Researcher: Which surface of the target does this 65-residue minibinder cover? The target is a FecR domain-containing protein from Pseudomonadaceae.

Target sequence: MACLRDLFRLAVAGLCLWPVALVAQPLPDPAGYISRVSGEALVTSRGITSELLPGQAVIEGMTLHSGPGGGLAVIFEDGTVMSFGPDSELHLERYRFTPAIGAFALEARFERGTLSIESGAITRLDPDAINLRTPDARVRVRAGHALLKVSR

Starting binder: DEDDDDVEFEVDDDDDDDDVRVYRIKGKDGKPRTFVVKMDNIEKAIKFLKEKGDDDLLRLLKFIQ

In silico complex, binder last:
Amino acid sequence: MACLRDLFRLAVAGLCLWPVALVAQPLPDPAGYISRVSGEALVTSRGITSELLPGQAVIEGMTLHSGPGGGLAVIFEDGTVMSFGPDSELHLERYRFTPAIGAFALEARFERGTLSIESGAITRLDPDAINLRTPDARVRVRAGHALLKVSR
Amino acid sequence: DEDDDDVEFEVDDDDDDDDVRVYRIKGKDGKPRTFVVKMDNIEKAIKFLKEKGDDDLLRLLKFIQ
């Protein structure tokens, strides 16, 4: 009478717990924040382009754009300030500011436009930390205030 | 080869007397395409750029203020 198959359920609960624990990732620490925006300013992050807003976090891998009458400024964690004139494009490749372990870097690709860099603590701690790559040159910015212009 | 677009240049904070220094960096095609201005004082830099007639950099300096 009794179907023995009903009681022969394999209690081997193959719990696929393996991959579930890897779902959460911490947000990257911001390298800095947008302090000012004038006119059109855009950010491209992971292939998505959107409007840049004051107070928005800036992280590695972002590309910042200013339009024909636009401008924008970024304040980095170390106090370095980057300001952009019209028609400017910069890709932030790497930012490290971790004095406890001696890790310092600000690496960016500046493709066109005008850029002002006023260096903060990062260059006092590592004079070689700020490196910009333009289409024509690799520019190392030590301490102080420098302007760059890349012509088309 | 490193993509003939690489010219390495340093912008130092050395103790030169000049308040404003200008560097013109030629690209791989021989044309000066990257310009670097090292400055100690924004007001003096504005005066210098007005004298040279560089409207692009002047606009940037006005934005900074």

Modeller: It covers mostly strands. Binder strand 1 pairs with the target around Arg138 to Arg142, strand 3 pairs with the stretch from His145 to Ser151, and helix 2 lies across Ser83, Thr114 and their neighbours. All structures and binding effects here are computed, not measured.

Researcher: What does the binder mutant Asp6→Leu/Thr34→Val do?

Modeller: Asp6 forms salt bridges with the target's Arg133 and Arg138, and Thr34 hydrogen-bonds to its Thr134. The pair is predicted to improve binding. Leu6 rests against the target's Arg133, Asp136 and Ala137, while Val34 still touches Thr134. Nonpolar contact may suit this edge because it avoids stripping water from polar binder groups. Both mutations enter the parent sequence.

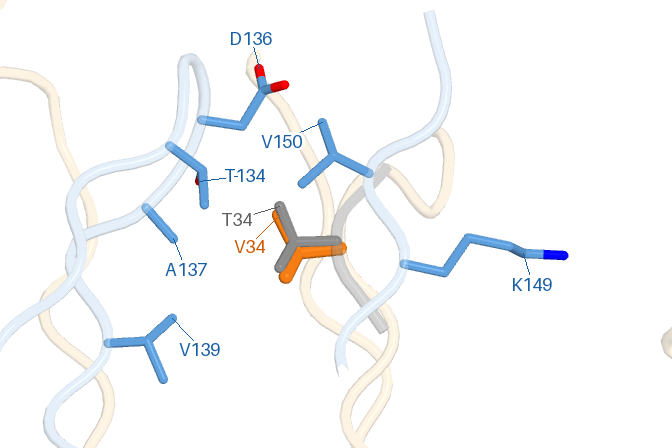
Thr34→Val near the target's Thr134 and Asp136, with the old side chain gray, the new one orange and target residues blue. Here and below, any dashes link polar atoms that lie close in one sampled model; the description keeps to bonds found in a majority of the models.

Researcher: And Phe63→Pro?

Modeller: Phe63, in helix 2, lies against the target's Arg36, Ser38, Gly71, Leu72, Ala73 and Ser83, and its backbone hydrogen-bonds to Arg36. This mutant is a much poorer predicted binder. Pro63 makes no lasting contact. Proline removes the aromatic ring and probably distorts the helix too, so the parent sequence stays.

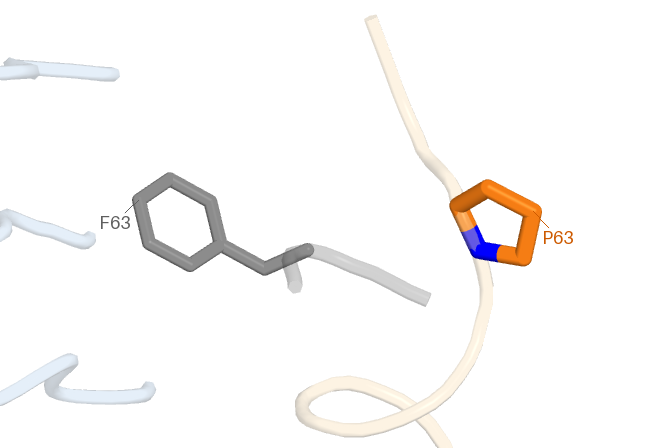
Phe63→Pro, with the parent binder overlaid on the new pose and no target residue near enough to draw.

Researcher: What about Leu6→Ile/Phe63→Asp?

Modeller: Leu6 touches the target's Arg133, Asp136 and Ala137, and Phe63 covers the patch around its Leu72. The mutations are predicted to impair binding and are dropped. Ile6 shifts to the target's Ala137 and Arg138, while Asp63 finds no stable partner, even with Arg36 nearby. A small charged group seems a poor substitute for a broad ring.

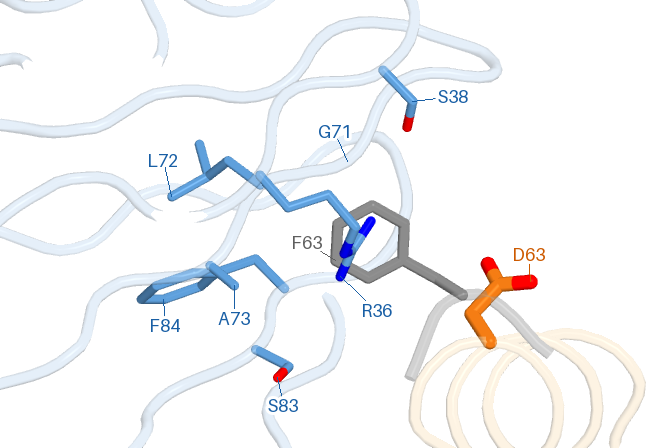
Phe63→Asp beside the target's Arg36, Leu72 and Ser83.

Researcher: How does Glu8→Tyr/Phe63→Asn fare?

Modeller: Glu8 only grazes the target's Arg138 and Arg140, whereas Phe63 has its extensive contacts. The combination is predicted to destabilize the complex greatly. Tyr8 leans on Arg140 and hydrogen-bonds to it, but Asn63 merely brushes the target's Arg36. Losing the ring is again the likely cost.

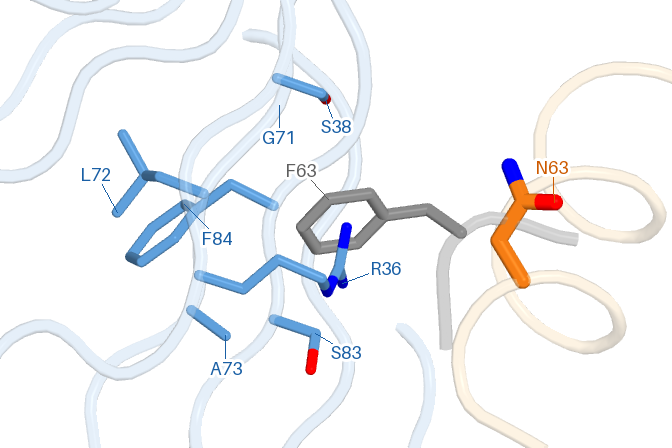
Phe63→Asn with the target's Arg36, Ser38 and Ala73.

Researcher: What happens with Val11→Leu/Leu57→Ala?

Modeller: Val11 shares backbone hydrogen bonds with the target's Arg140 and Arg142, and Leu57 sits against its Thr114, Leu147 and Lys149. This is a far poorer predicted binder. Leu11 touches the target's Ala146 but loses the strand pairing, and Ala57 reaches only Leu147. Either could be responsible, since leucine favors strands less than valine and alanine fills less space.

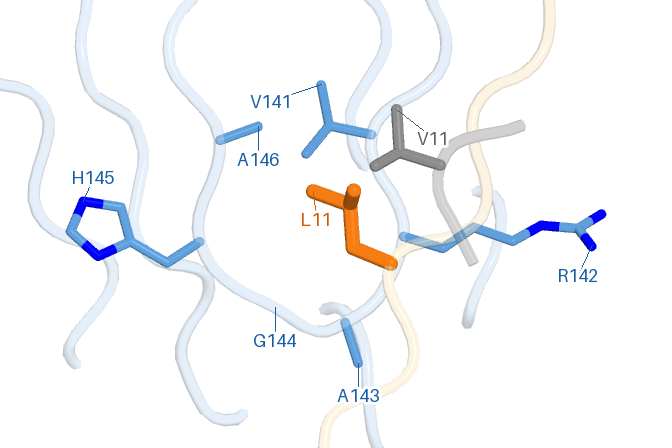
Val11→Leu near the target's Val141 and Ala146, with the parent binder overlaid on the new pose.

Researcher: And Val7→Met/Val36→Phe/Gln65→Asn?

Modeller: Val7 bonds through its backbone to the target's Arg138, Val36 touches Leu148, and Gln65 skims Arg36. Together the mutations are predicted to impair binding severely. Met7 keeps the backbone bond, Asn65 has no persistent contact, and Phe36 meets the target's Val139, Ala146 and Leu148. However, the binder's Val34, Phe35 and Val37 lose side-chain contacts, suggesting that the ring crowds strand 3.

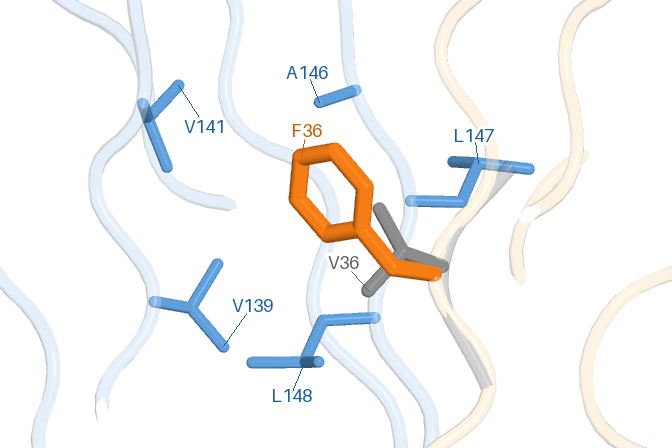
Val36→Phe among the target's Val139, Ala146 and Leu148.

Researcher: What does Asp3→Glu/Val34→Thr do?

Modeller: Asp3 hardly reaches the target's Arg133, and Val34 rests on its Thr134. The mutant is predicted to destabilize the complex. Glu3 gains a salt bridge to Arg133, and Thr34 hydrogen-bonds to the target's Thr134 and Asp136, but the binder's Lys38 loses its hold around the target's Gly144. New polar bonds may not repay the cost of displacing water, and Val34 stays.

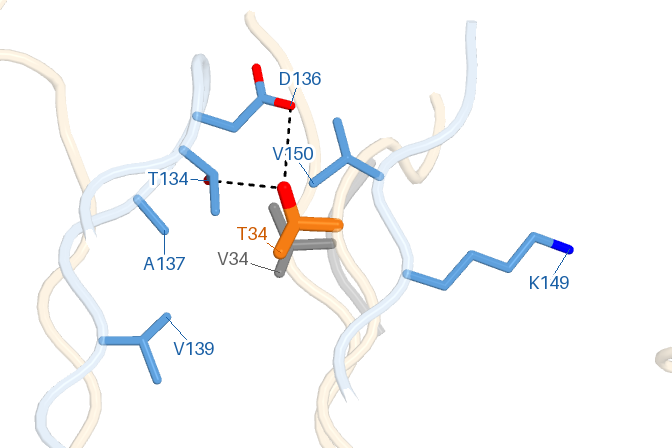
Val34→Thr beside the target's Thr134 and Asp136.

Researcher: How about Phe9→Trp/Gly27→Pro?

Modeller: Phe9 pairs its backbone with the target's Arg138 and Arg140, while Gly27 is only marginally in contact with its Asp136. The result is a much poorer predicted binder. Trp9 keeps the pairing and adds contact with the target's Val139, and Pro27 remains peripheral. The contacts don't explain this, though either tryptophan's bulk or proline's rigidity might strain the binder's fold.

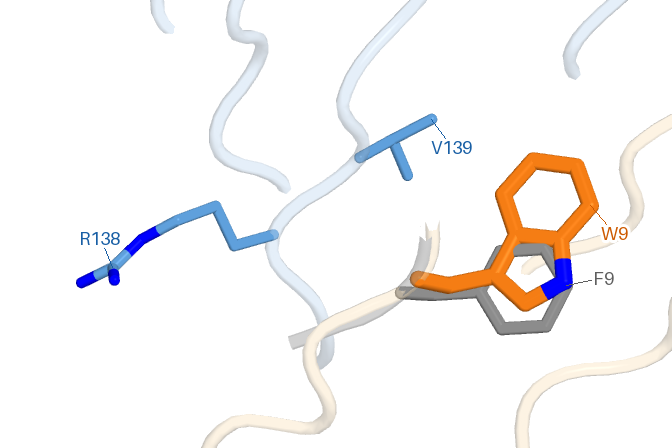
Phe9→Trp next to the target's Arg138 and Val139.

Researcher: What about Glu8→Asp/Val11→Ile/Lys38→Glu?

Modeller: Glu8 grazes the target's Arg138 and Arg140, and Val11 pairs with Arg140 and Arg142. Lys38 hydrogen-bonds to the backbone of the target's Ala143 and lies along Gly144 and His145. This set is predicted to impair binding. Asp8 forms a salt bridge with Arg138, and Ile11 keeps its pairing while adding the target's Val139, Val141 and Ala146. Glu38, however, scarcely touches the target. It cannot donate lysine's hydrogen bond, which may outweigh those gains.

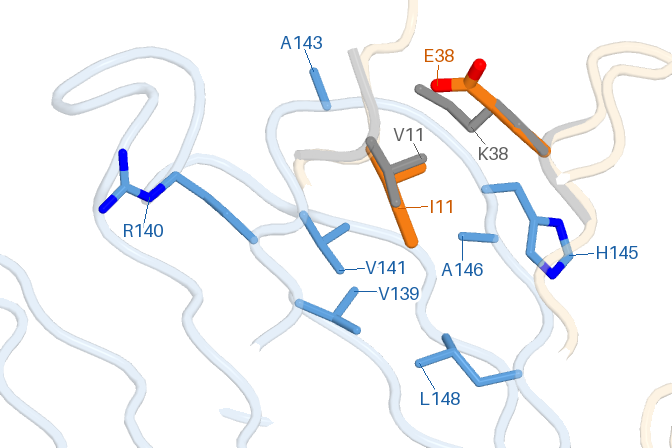
Val11→Ile/Lys38→Glu with the target's Val141, Ala143 and His145.

Researcher: And Arg33→Lys/Val36→Ile/Leu49→Tyr?

Modeller: Arg33 lies against the target's Asp136 and pairs with its Ser151, Val36 touches Leu148, and Leu49 just brushes Leu147. The mutant is a poorer predicted binder. Lys33 keeps arginine's contacts and bonds to the target's Arg152 backbone, Ile36 trades Leu148 for Val139, and Tyr49 makes no steady contact. The binder's Val34 and Lys38 also lose interactions, so strand 3 may sit less well.

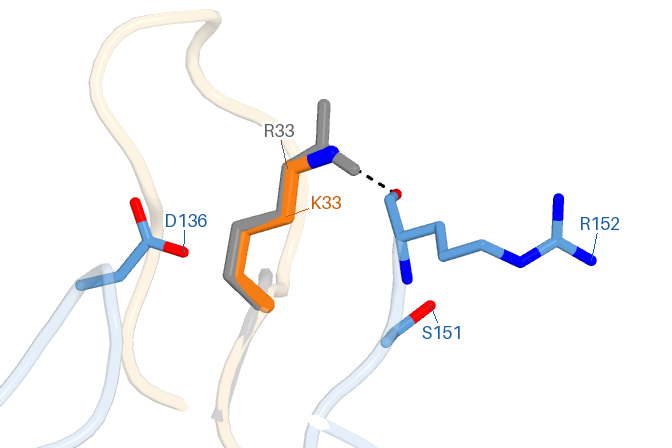
Arg33→Lys near the target's Asp136, Ser151 and Arg152.

Researcher: What happens with Phe35→Tyr/Leu60→Ser/Gln65→Glu?

Modeller: Phe35 pairs with and rests on the target's Lys149, and Gln65 skims its Arg36. Leu60 nestles between the target's Ser83 to Gly85 and Thr114 to Ser116. These mutations are predicted to destabilize the complex severely. No reliable bound arrangement emerges, so new contacts cannot be described. I suspect that small, polar serine leaves Leu60's site unfilled, but that mutation isn't isolated.

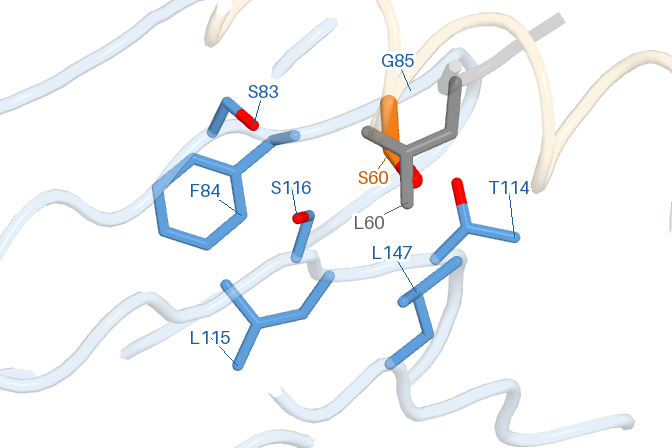
Leu60→Ser with the target's Ser83, Phe84, Thr114 and Ser116.

Researcher: How does Lys26→His/Arg33→Thr fare?

Modeller: Lys26 is at the fringe of the target's Asp136, which Arg33 touches while pairing with Ser151. The pair is predicted to impair binding greatly. His26 has no lasting contact. Thr33 keeps the pairing and hydrogen-bonds to Asp136, but the binder's Val34 and Lys38 lose contacts. Removing positive charge near an aspartate may contribute.

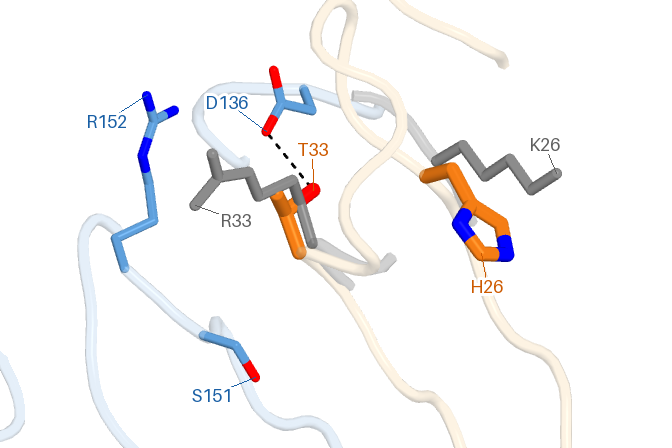
Lys26→His/Arg33→Thr near the target's Asp136 and Ser151.

Researcher: And Val36→Leu/Val37→Tyr?

Modeller: Val36 touches the target's Leu148, and Val37 both pairs with and lies against its Leu147. This mutant is a far poorer predicted binder. Both new residues keep those contacts, and Leu36 adds the target's Val139, yet the binder's Val34 and Lys38 again lose interactions. Larger side chains here probably unsettle strand 3 on either side.

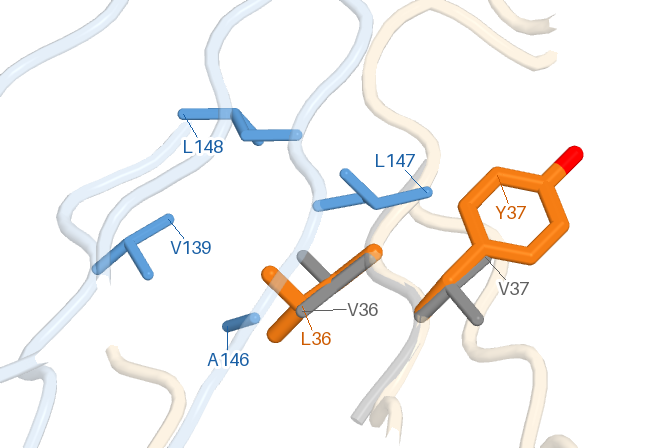
Val36→Leu/Val37→Tyr beside the target's Val139, Leu147 and Leu148.

Researcher: What does Met39→Phe do?

Modeller: Met39 pairs its backbone with the target's His145 and rests on His145 and Leu147. The mutation is predicted to stabilize the complex. Phe39 has the same partners, and helix 2 actually sheds some contacts, so the reason isn't evident. A rigid ring may fit those side chains more snugly than flexible methionine. Phe39 joins the parent sequence.

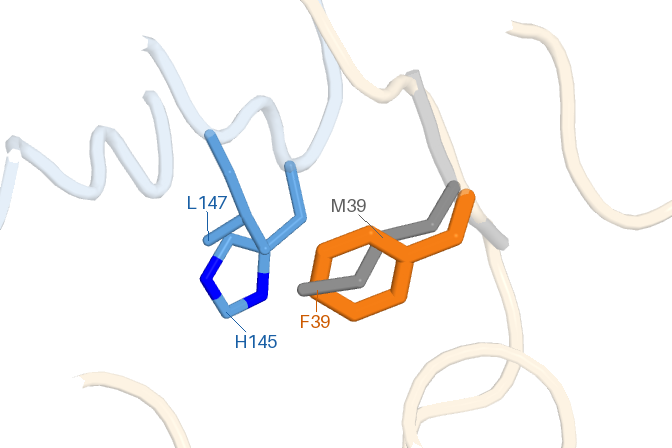
Met39→Phe with the target's His145 and Leu147.

Researcher: What about Arg33→Met?

Modeller: In the current parent sequence, Arg33 touches the target's Asp136, pairs with Ser151 and hydrogen-bonds to the Arg152 backbone. Methionine is predicted to impair binding. It keeps the Asp136 contact and the pairing, and touches Arg152 without bonding to it. Arginine's charge and hydrogen-bonding tip probably suit this spot, so it stays.

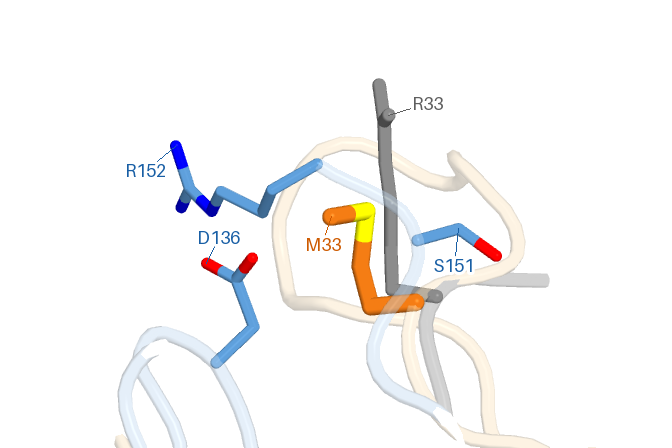
Arg33→Met near the target's Asp136, Ser151 and Arg152.

Researcher: And Phe9→Val/Phe35→Lys/Phe63→Trp?

Modeller: Phe9 pairs with the target's Arg138 and Arg140, Phe35 pairs with and rests on its Lys149, and Phe63 covers the Leu72 patch. This mutant is a better predicted binder. Val9 and Lys35 keep their backbone bonds, though Lys35 gives up the side-chain contact. Trp63 covers the patch, including the target's Ala73, and adds a hydrogen bond to Ser38. A larger ring with a donor plausibly suits this partly polar surface, but credit can't be divided. All three enter the parent sequence.

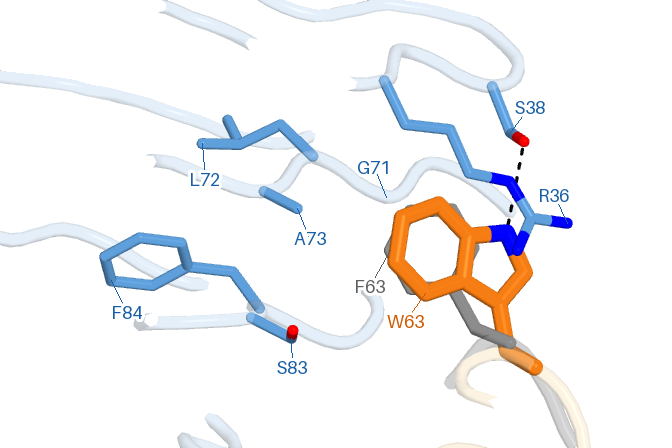
Phe63→Trp with the target's Arg36, Ser38, Leu72 and Ala73.

Researcher: How does Val9→Ile/Leu49→Tyr/Asp54→Glu fare?

Modeller: Val9 pairs with the target's Arg138 and Arg140, Leu49 brushes its Leu147, and Asp54 forms a salt bridge with Lys149. The mutations are predicted to destabilize the complex. Ile9 keeps the pairing, but neither Tyr49 nor Glu54 holds a target contact. The lost salt bridge may be the cost, or tyrosine may fit poorly within the binder.

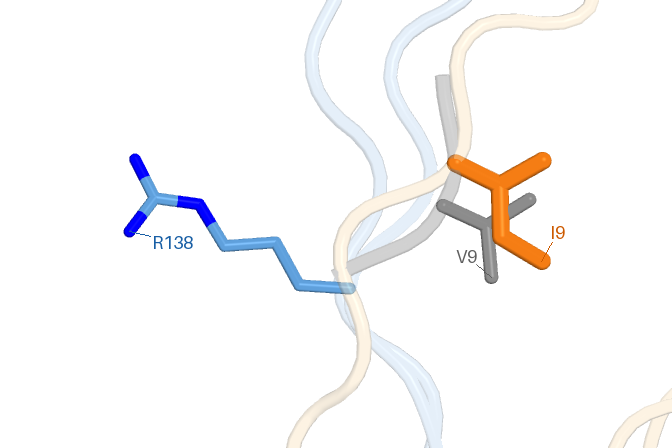
Val9→Ile next to the target's Arg138.

Researcher: Which design is best overall?

Modeller: The one carrying Asp6→Leu/Phe9→Val/Thr34→Val/Phe35→Lys/Met39→Phe/Phe63→Trp. It is a far better predicted binder than the start, with a confidently modelled interface.

Its sequence: DEDDDLVEVEVDDDDDDDDVRVYRIKGKDGKPRVKVVKFDNIEKAIKFLKEKGDDDLLRLLKWIQ

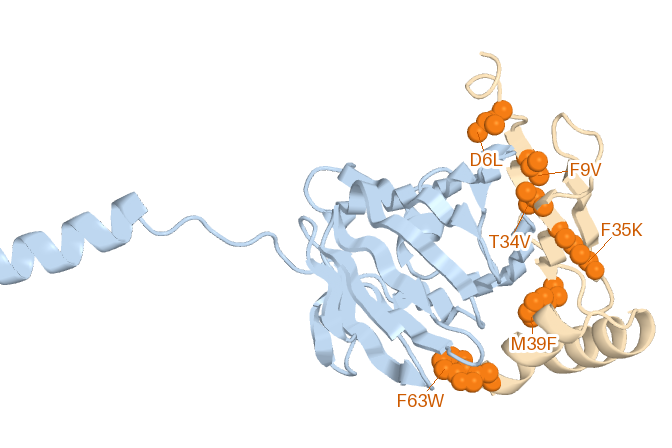
The whole final complex, with the target pale blue, the binder pale orange and side chains that differ from the start as orange spheres.

Researcher: So what does this target want from a binder?

Modeller: The predictions favor backbone pairing through binder positions 7, 9 and 11 on one side and 33, 35, 37 and 39 on the other. Along those strands they favor compact valines at 11, 36 and 37, phenylalanine at 39 against the target's His145 and Leu147, and nonpolar Leu6 and Val34 at the edge.

In helix 2, they favor leucines at 57 and 60 and a large aromatic at 63, with tryptophan able to bond to the target's Ser38. Among charged binder residues, they favor Arg33 near the target's Asp136, Lys38 at its Ala143 backbone, and Asp54 facing its Lys149. The binder's Glu10 and Asp12 complement the target's Arg140 and Arg142.

The predictions argue against proline or small polar residues at 63, replacing Arg33, enlarging 36 or 37, and shrinking 57 or 60. Most of these preferences come from combined mutations and remain inferences. Avoid adding a local contact at the price of loosening strand 3 or helix 2.